# Designing a minibinder against a Eubacteriales sigma factor

A lysine on one of the target's helices lies at the heart of the starting interface, offering both a greasy stem and a charged tip. The target is a sigma factor from Eubacteriales, or possibly one domain of it, and the binder has 89 residues. All structures and binding outcomes here are computer predictions, not laboratory measurements.

Target: MNLQEMVKICKTDKNAQWLLWEELKQSRYYCYRTLAKFTNDYDDLEQEAYILFSKSLEKYSDDKQTTFKTYYIKNLVNLIKTANRTARRRESHVNLLQQDQLYCLENKITSLGDMTSEEHILGELYVQKIIDKLSPSNQKLLKQLIQEDKRIIDISREEGISYTKLDSQKRRLIEKILKIIDEK

Starting binder: MSSSTSEVYLEVIAELIAFEGEGGIIGLIDVEEFRRFLEKAIERLEREAESEEFKRLLKEAREELSSAKDVYDANDLRMTLIRYAGFFL

The two are predicted to dock like this:
Amino acid sequence: MNLQEMVKICKTDKNAQWLLWEELKQSRYYCYRTLAKFTNDYDDLEQEAYILFSKSLEKYSDDKQTTFKTYYIKNLVNLIKTANRTARRRESHVNLLQQDQLYCLENKITSLGDMTSEEHILGELYVQKIIDKLSPSNQKLLKQLIQEDKRIIDISREEGISYTKLDSQKRRLIEKILKIIDEK
Amino acid sequence: MSSSTSEVYLEVIAELIAFEGEGGIIGLIDVEEFRRFLEKAIERLEREAESEEFKRLLKEAREELSSAKDVYDANDLRMTLIRYAGFFL
């Protein structure tokens, strides 16, 4: 059965809407696993995705060059992107940063508390060695990003520094930290 | 809403995810059609990529596409492209 033919039937048949929804399940869960960085429990996402499905059916036009499946998945990708951004704003340690190498450094620092007294002291000295190699400007930026949970746009707005200048500084800071770590 | 991921970027990700073979069977896809689809997707992602790291990954993906032997190699690359694009989304 052609999925596009199902969409036409869905405008007049509620059972067809359920069948179309089930046909999209594999694609929805693939989106969740691949793109949703703020949760491993997809029940809330599934609920929002269904609301979006209903709205997408109402707005979709048969004269579009794209299929309903592609149209809906585009809307779902955007919904997940927005949810990722909202979750990042609410948490001091945004999960999206775990793929950012700066977040990996933060995790190494915070995990030192699980070590023995000797390992804890050595870990603190290692972290201090990294910090001591950074300029005062870079130490401030690192503090703003990790401890104060600020985004580059927030810092730019608060301090009147151009976004582009701050973003370049962030990239160079990350590169320097990784080089220090890789020196072993 | 004015701040934005490009509509093209979202569209490419959606097309990669929505792609499936005839009747949902990858093995029934024409290899040259699949390669052409992926080449176009890579080109569109290259135009949207902002980071040098993403651009480097896309260059590697283009090289992998040229050496893909069958639809299963191409599908592995499709899955890789979705992961890259999702990481930078």

That lysine, target Lys74, forms a salt bridge with binder Glu7. Binder Leu10, Ile13, Ala14 and Ile17, also on helix 1, cover a target patch that includes Tyr30, Ile73, Lys74 and Val77. Each candidate makes swaps in the baseline, the best binder so far.

## Ser3Trp, Thr5Asp and Ala14Lys

Problem: Is predicted binding worse or better with Ser3Trp, Thr5Asp and Ala14Lys?

Solution: Far worse, with no reliable placement on the target. Binder Ser3 and Thr5 make no lasting contact, but Ala14 nestles against target Ile73 and Lys74. A long, positive lysine may fit badly there, though the swaps are not tested separately.

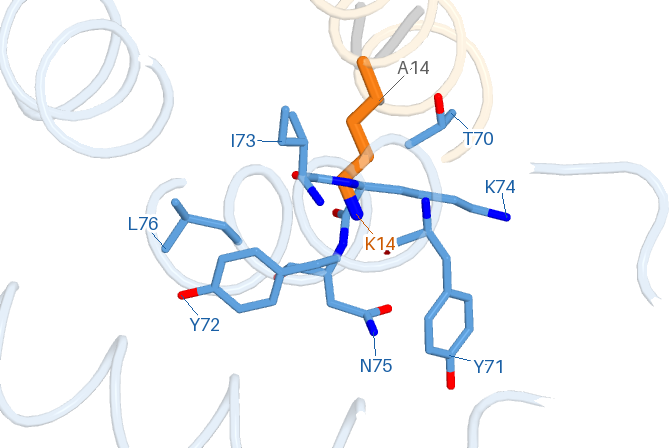
Ala14Lys overlaid on the earlier pose near target Ile73 and Lys74, with the old side chain gray, the new one orange and target residues blue. Each close-up shows one of several predicted models, with close polar atoms joined by dashes; the text counts only contacts that most of the models share.

## Thr80Ser

Problem: How would binding shift if the binder took on Thr80Ser?

Solution: It would probably stay about the same. The pose moves, but neither threonine nor serine at this helix 4 position holds on to the target. The baseline keeps threonine.

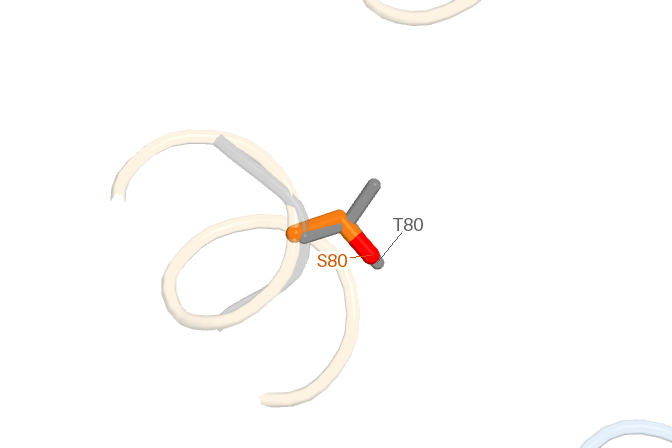
Thr80Ser with the old binder overlaid on the new pose and no target residue near enough to draw.

## Glu15Leu

Problem: Judge the Glu15Leu candidate: does predicted binding drop?

Solution: Yes, steeply, and no trustworthy pose emerges. Binder Glu15, on helix 1, only grazes target Thr70, so its contacts do not explain the loss.

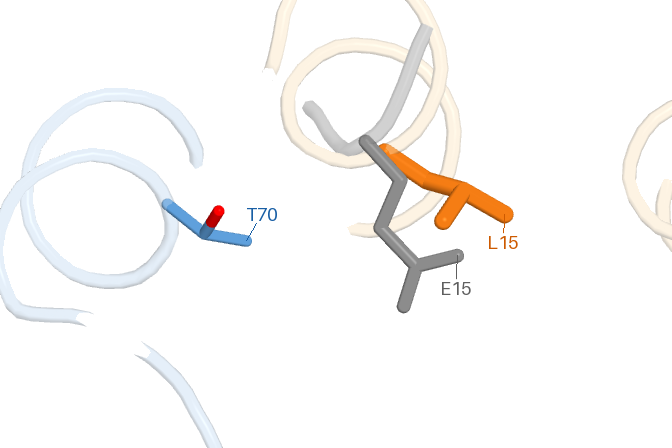
Glu15Leu overlaid on the earlier pose beside target Thr70.

## Met79Arg

Problem: Is binding expected to be worse or better with Met79Arg?

Solution: Much worse, and the binder's position becomes uncertain. Its Met79, on helix 4, just brushes target Tyr30. That says little, but added positive charge may be unwelcome on this lysine- and arginine-rich surface.

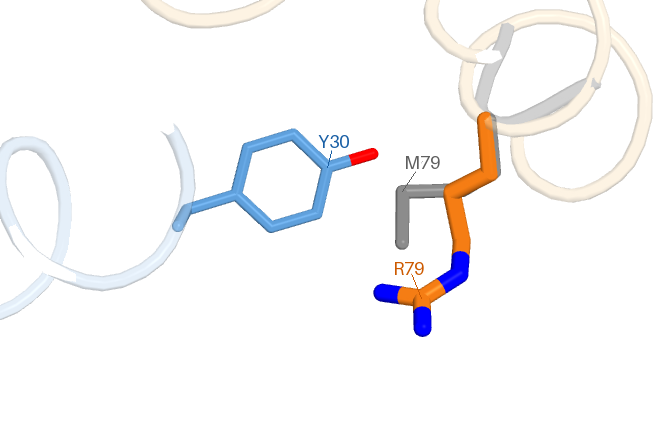
Met79Arg overlaid on the earlier pose beside target Tyr30.

## Ser6Glu

Problem: How would Ser6Glu shift predicted binding?

Solution: It would probably strengthen. Binder Ser6 has no stable partner, whereas the longer, negative glutamate lies against target Lys81 and forms salt bridges with it and Arg85. The pose shifts, and binder Glu11 now pairs with target Lys74. These charge pairs likely explain the gain, and this candidate becomes the baseline.

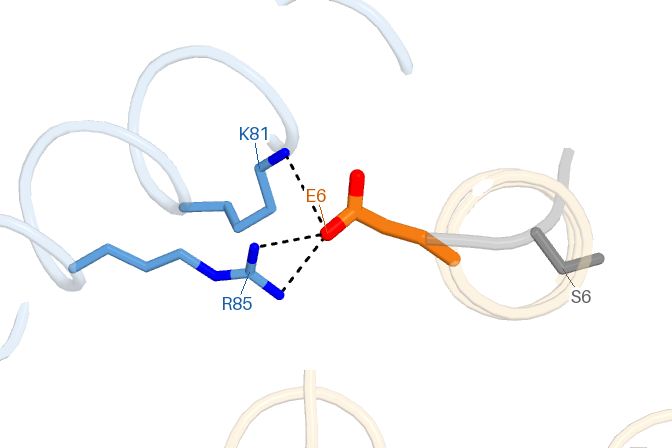
Ser6Glu near target Lys81 and Arg85, with the old binder overlaid on the new pose.

## Glu64Asp, Met79Glu and Tyr84Leu

Problem: Judge Glu64Asp, Met79Glu and Tyr84Leu together: does predicted binding drop?

Solution: No, it climbs. The old side chains have little or no contact, but in a shifted pose binder Asp64 hydrogen-bonds to target Ser162 and Thr164, Glu79 pairs with target Arg171, and Leu84 rests on target Tyr163. Binder Glu53, Leu57 and Glu60 also engage, while Glu6 loses target Arg85.

Helices 3 and 4 now grip a second patch, which plausibly drives the gain. No single swap can take the credit, and all three enter the baseline.

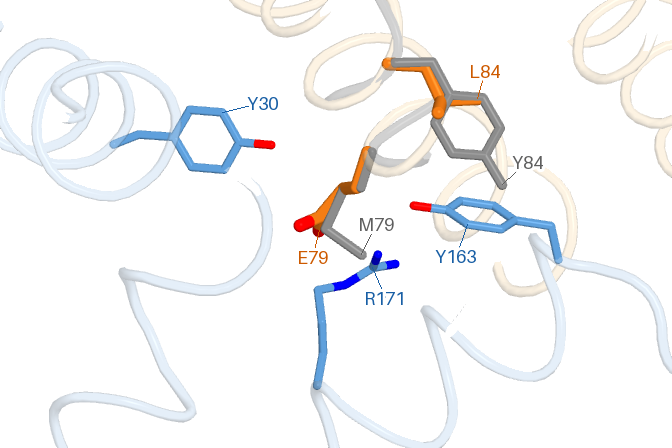
Met79Glu and Tyr84Leu near target Tyr30, Tyr163 and Arg171, with the old binder overlaid on the new pose.

## Glu11Ile and Glu53Asp

Problem: Is modelled binding worse or better with Glu11Ile and Glu53Asp?

Solution: Far worse, with no dependable pose. In the baseline, binder Glu11 pairs with target Lys74, and Glu53 pairs with target Arg157 while touching Ile153. Isoleucine cannot form a salt bridge and aspartate has less reach, so either could be responsible.

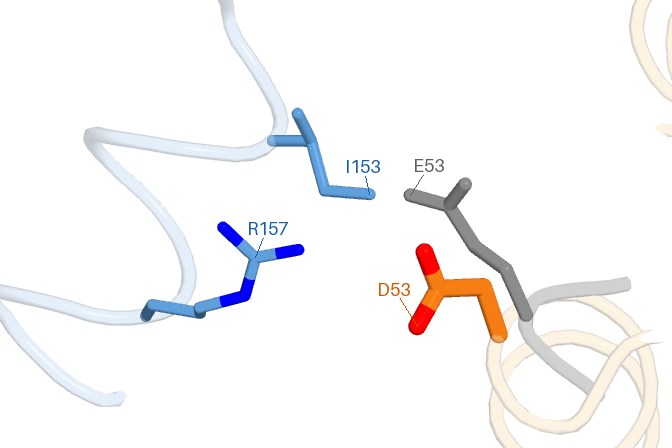
Glu53Asp overlaid on the earlier pose near target Ile153 and Arg157.

## Leu57Asp and Leu77Phe

Problem: How would binding shift with Leu57Asp and Leu77Phe?

Solution: It would likely weaken. Binder position 57 trades nonpolar contact with target Ile153 and Tyr163 for a salt bridge to Arg157, while position 77 stays against target Thr164. Binder Arg78 gains target Tyr30, but Glu20 loses its bridge to target Lys69. The new contacts apparently fail to repay the losses.

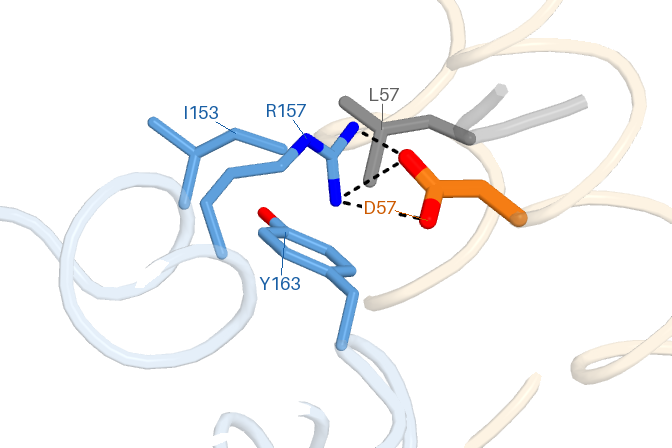
Leu57Asp near target Ile153, Arg157 and Tyr163.

## Asp64Ser

Problem: Judge the Asp64Ser candidate: does predicted binding drop?

Solution: No, it holds roughly steady. Serine gives up the hydrogen bonds to target Ser162 and Thr164, but binder Glu60 picks up one to target Ser162, perhaps compensating. The baseline keeps Asp64, although it appears replaceable.

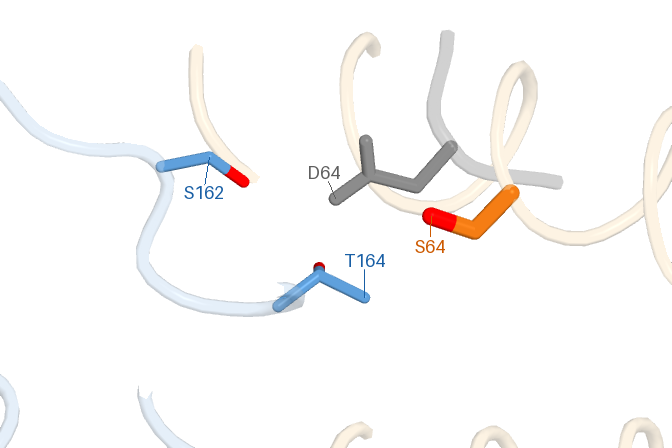
Asp64Ser beside target Ser162 and Thr164.

## Ala14Ser and Glu20Gln

Problem: Is predicted binding worse or better with Ala14Ser and Glu20Gln?

Solution: Much worse. Binder Ser14 still sits against target Ile73 and Lys74, but brings a hydroxyl into a largely nonpolar contact. In the loop after helix 1, neutral Gln20 loses glutamate's salt bridge to target Lys69. Either could be costly.

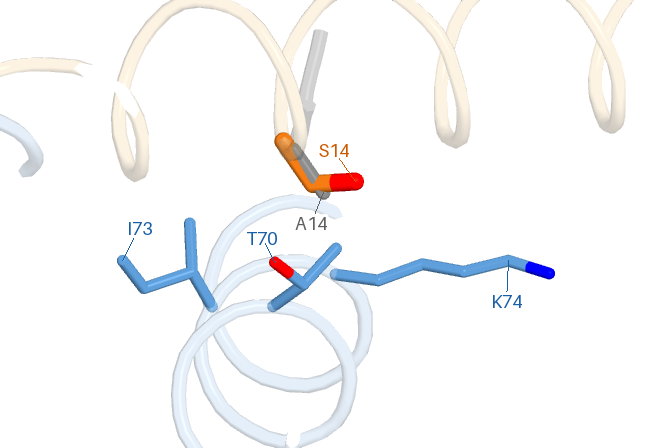
Ala14Ser near target Thr70, Ile73 and Lys74.

## Glu7Tyr, Leu10Ile and Glu60Asp

Problem: How would binding shift if the binder took on Glu7Tyr, Leu10Ile and Glu60Asp?

Solution: It would likely weaken sharply. Binder Tyr7 replaces a salt bridge to target Lys74 with a hydrogen bond and packing. Ile10 keeps leucine's partners and adds target Lys81. Asp60 touches target Ser162 but loses the hydrogen bond to Tyr163's backbone. The missing charge pair is one plausible cause among several.

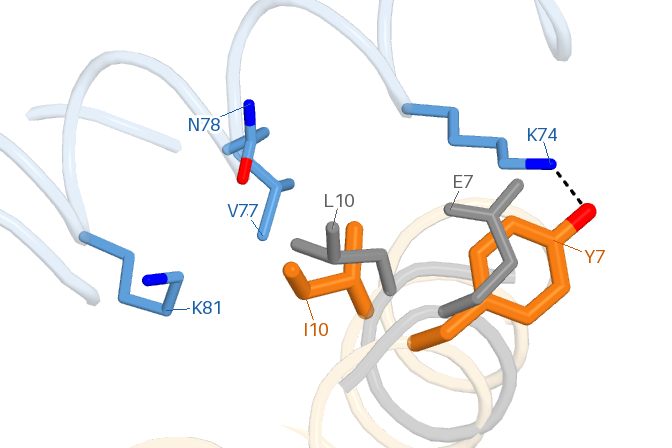
Leu10Ile and Glu7Tyr near target Lys74, Val77, Asn78 and Lys81.

## Glu60Met and Thr80Ser

Problem: Judge Glu60Met with Thr80Ser: does predicted binding drop?

Solution: No, it climbs. Binder Met60 lies against target Ser162 instead of bonding to the backbone of Tyr163. Binder Thr80 already hydrogen-bonds to target Asp167 and Arg171 in this baseline, and the smaller serine keeps both bonds and adds Ser168. It leaves target Tyr163, which binder Arg83 now touches, while binder Glu79 loses its bridge to target Arg171.

Thr80Ser alone made no difference when that position was out of contact. Here it may fit a polar pocket better, though Met60 could equally supply the gain. Both enter the baseline.

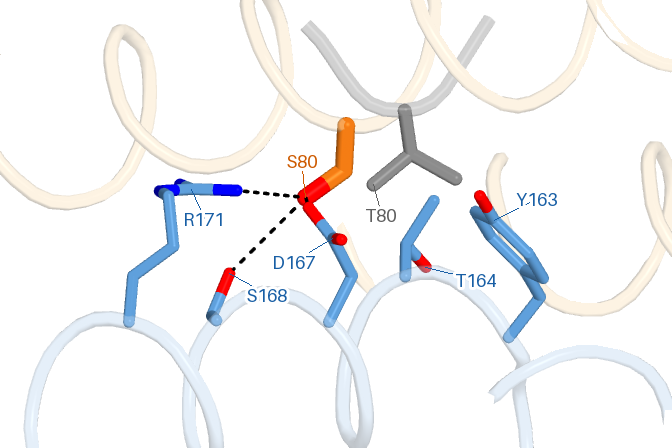
Thr80Ser among target Tyr163, Thr164, Asp167, Ser168 and Arg171.

## Glu79Asn, Ser80Thr and Arg83Ile

Problem: Is computed binding worse or better with Glu79Asn, Ser80Thr and Arg83Ile?

Solution: Far worse. Binder Asn79 gains a hydrogen bond to target Tyr30, and Ile83 keeps arginine's contacts with target Thr34 and Tyr163 without a positive charge near Arg171. However, Thr80 hydrogen-bonds to target Thr164 in place of Asp167, Ser168 and Arg171. Losing that network may outweigh the benefits, though the swaps cannot be separated.

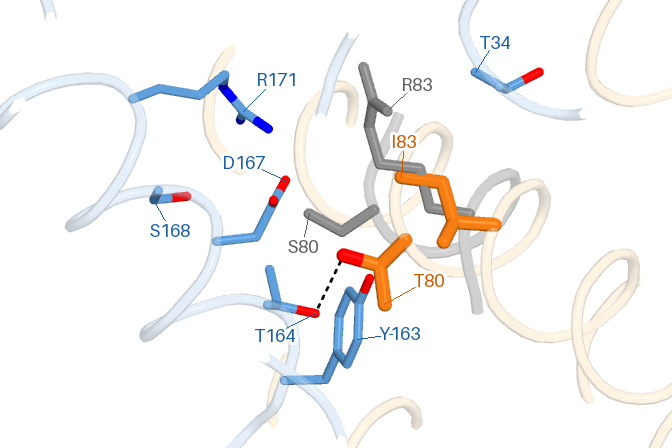
Ser80Thr and Arg83Ile near target Thr34, Tyr163, Asp167, Ser168 and Arg171.

## Leu89Glu

Problem: How would Leu89Glu shift predicted binding?

Solution: It would likely weaken. The binder's terminal leucine leans on target Lys81, whereas glutamate pairs with target Arg85. Binder Glu6 also loses its hold on target Lys81, suggesting that the new acid disrupts a good arrangement.

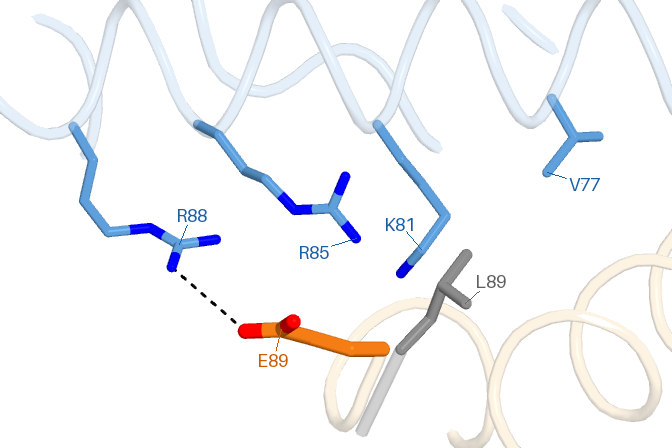
Leu89Glu near target Val77, Lys81, Arg85 and Arg88.

## Glu6Lys, Leu57Ile and Glu79Val

Problem: Judge Glu6Lys, Leu57Ile and Glu79Val together: does predicted binding drop?

Solution: Yes, sharply. Binder Ile57 settles against target Ile153 and Tyr163, and Val79 against target Arg171, where the old residues only skim. But Lys6 replaces salt bridges to target Lys81 and Arg85 with a like charge beside Lys81. That reversal is the likeliest cause, though it is not tested alone.

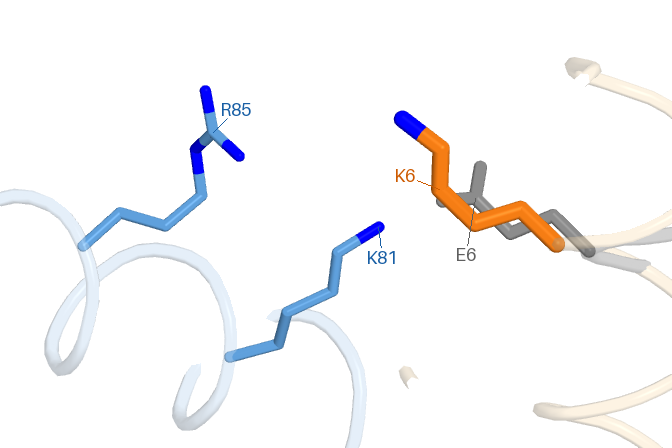
Glu6Lys beside target Lys81 and Arg85.

## Glu11Leu and Ala61Val

Problem: Is predicted binding worse or better with Glu11Leu and Ala61Val?

Solution: Much worse, and no convincing complex forms. Leucine cannot keep binder Glu11's salt bridge to target Lys74. Valine also adds bulk on helix 3, where Ala61 lightly meets target Thr164, so the blame may be shared.

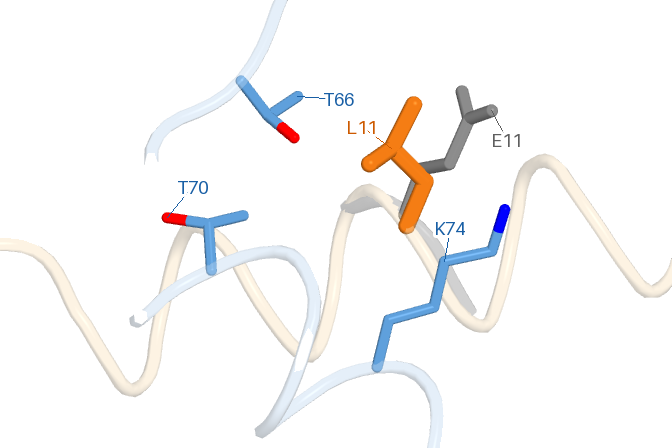
Glu11Leu overlaid on the earlier pose near target Thr66, Thr70 and Lys74.

## Glu11Trp, Ala14Tyr and Asp64Leu

Problem: How would binding shift with Glu11Trp, Ala14Tyr and Asp64Leu?

Solution: It would likely weaken greatly, leaving the pose unresolved. The swaps remove acids that pair with target Lys74 and Lys165, and put a large ring where binder Ala14 meets target Ile73. Since position 64 tolerated serine earlier, the helix 1 swaps are the stronger suspects.

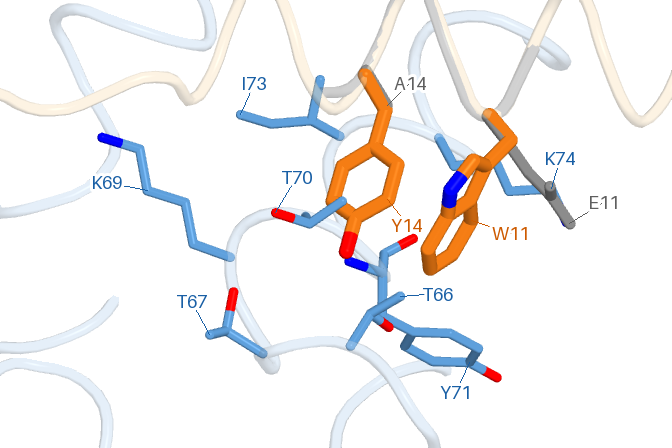
Ala14Tyr and Glu11Trp overlaid on the earlier pose near target Thr70, Ile73 and Lys74.

## Glu11Gln

Problem: Judge the Glu11Gln candidate: does predicted binding drop?

Solution: Yes, steeply. Glutamine is nearly glutamate's shape but uncharged, and it loses the salt bridge to target Lys74, retaining only a glancing contact. This lone swap suggests that the charge itself matters, consistent with the losses in candidates carrying isoleucine, leucine or tryptophan here.

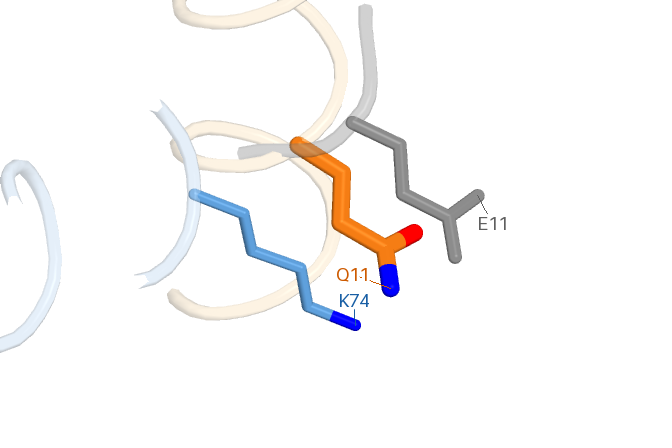
Glu11Gln beside target Lys74.

## The resulting design

The best design carries Ser6Glu, Glu60Met, Glu64Asp, Met79Glu, Thr80Ser and Tyr84Leu. It is predicted to bind far better than the start, with a confidently modelled interface.

Final binder: MSSSTEEVYLEVIAELIAFEGEGGIIGLIDVEEFRRFLEKAIERLEREAESEEFKRLLKMAREDLSSAKDVYDANDLRESLIRLAGFFL

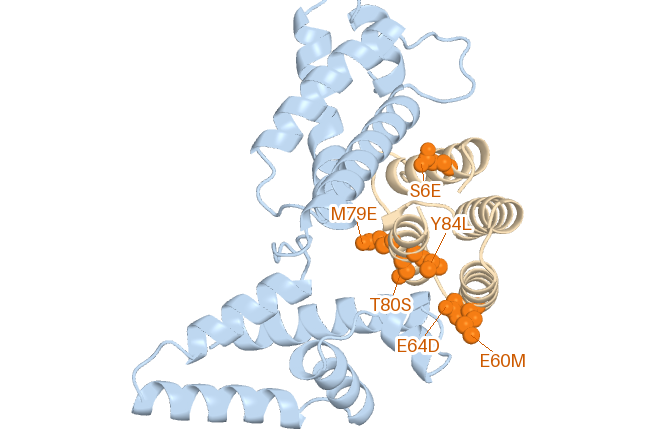
The whole final complex, with the target pale blue, the binder pale orange and the changed side chains as orange spheres.

## What this target wants

The predictions favor acids around a nonpolar strip on helix 1. Binder Glu11, facing target Lys74, and Glu6, facing target Lys81 and Arg85, have the clearest support, with Glu7 and Glu20 adding salt bridges. Binder Leu10, Ile13, Ile17 and a small Ala14 form the strip, and Leu89 covers target Lys81.

At the second patch, the predictions favor binder Ser80 bonding to target Asp167, Ser168 and Arg171, with Leu84 on target Tyr163 and Met60 on target Ser162, though these gains come from combined swaps. Binder Glu53, Asp73 and Asp76 meet target arginines, while position 64 accepts aspartate or serine.

The predictions argue against neutralizing Glu11, leucine at binder position 15, positive charge at 6 or 79 and glutamate at 89, and less directly against bulky or polar side chains at 14. Even on this basic surface, a new salt bridge may not pay if it costs existing contacts.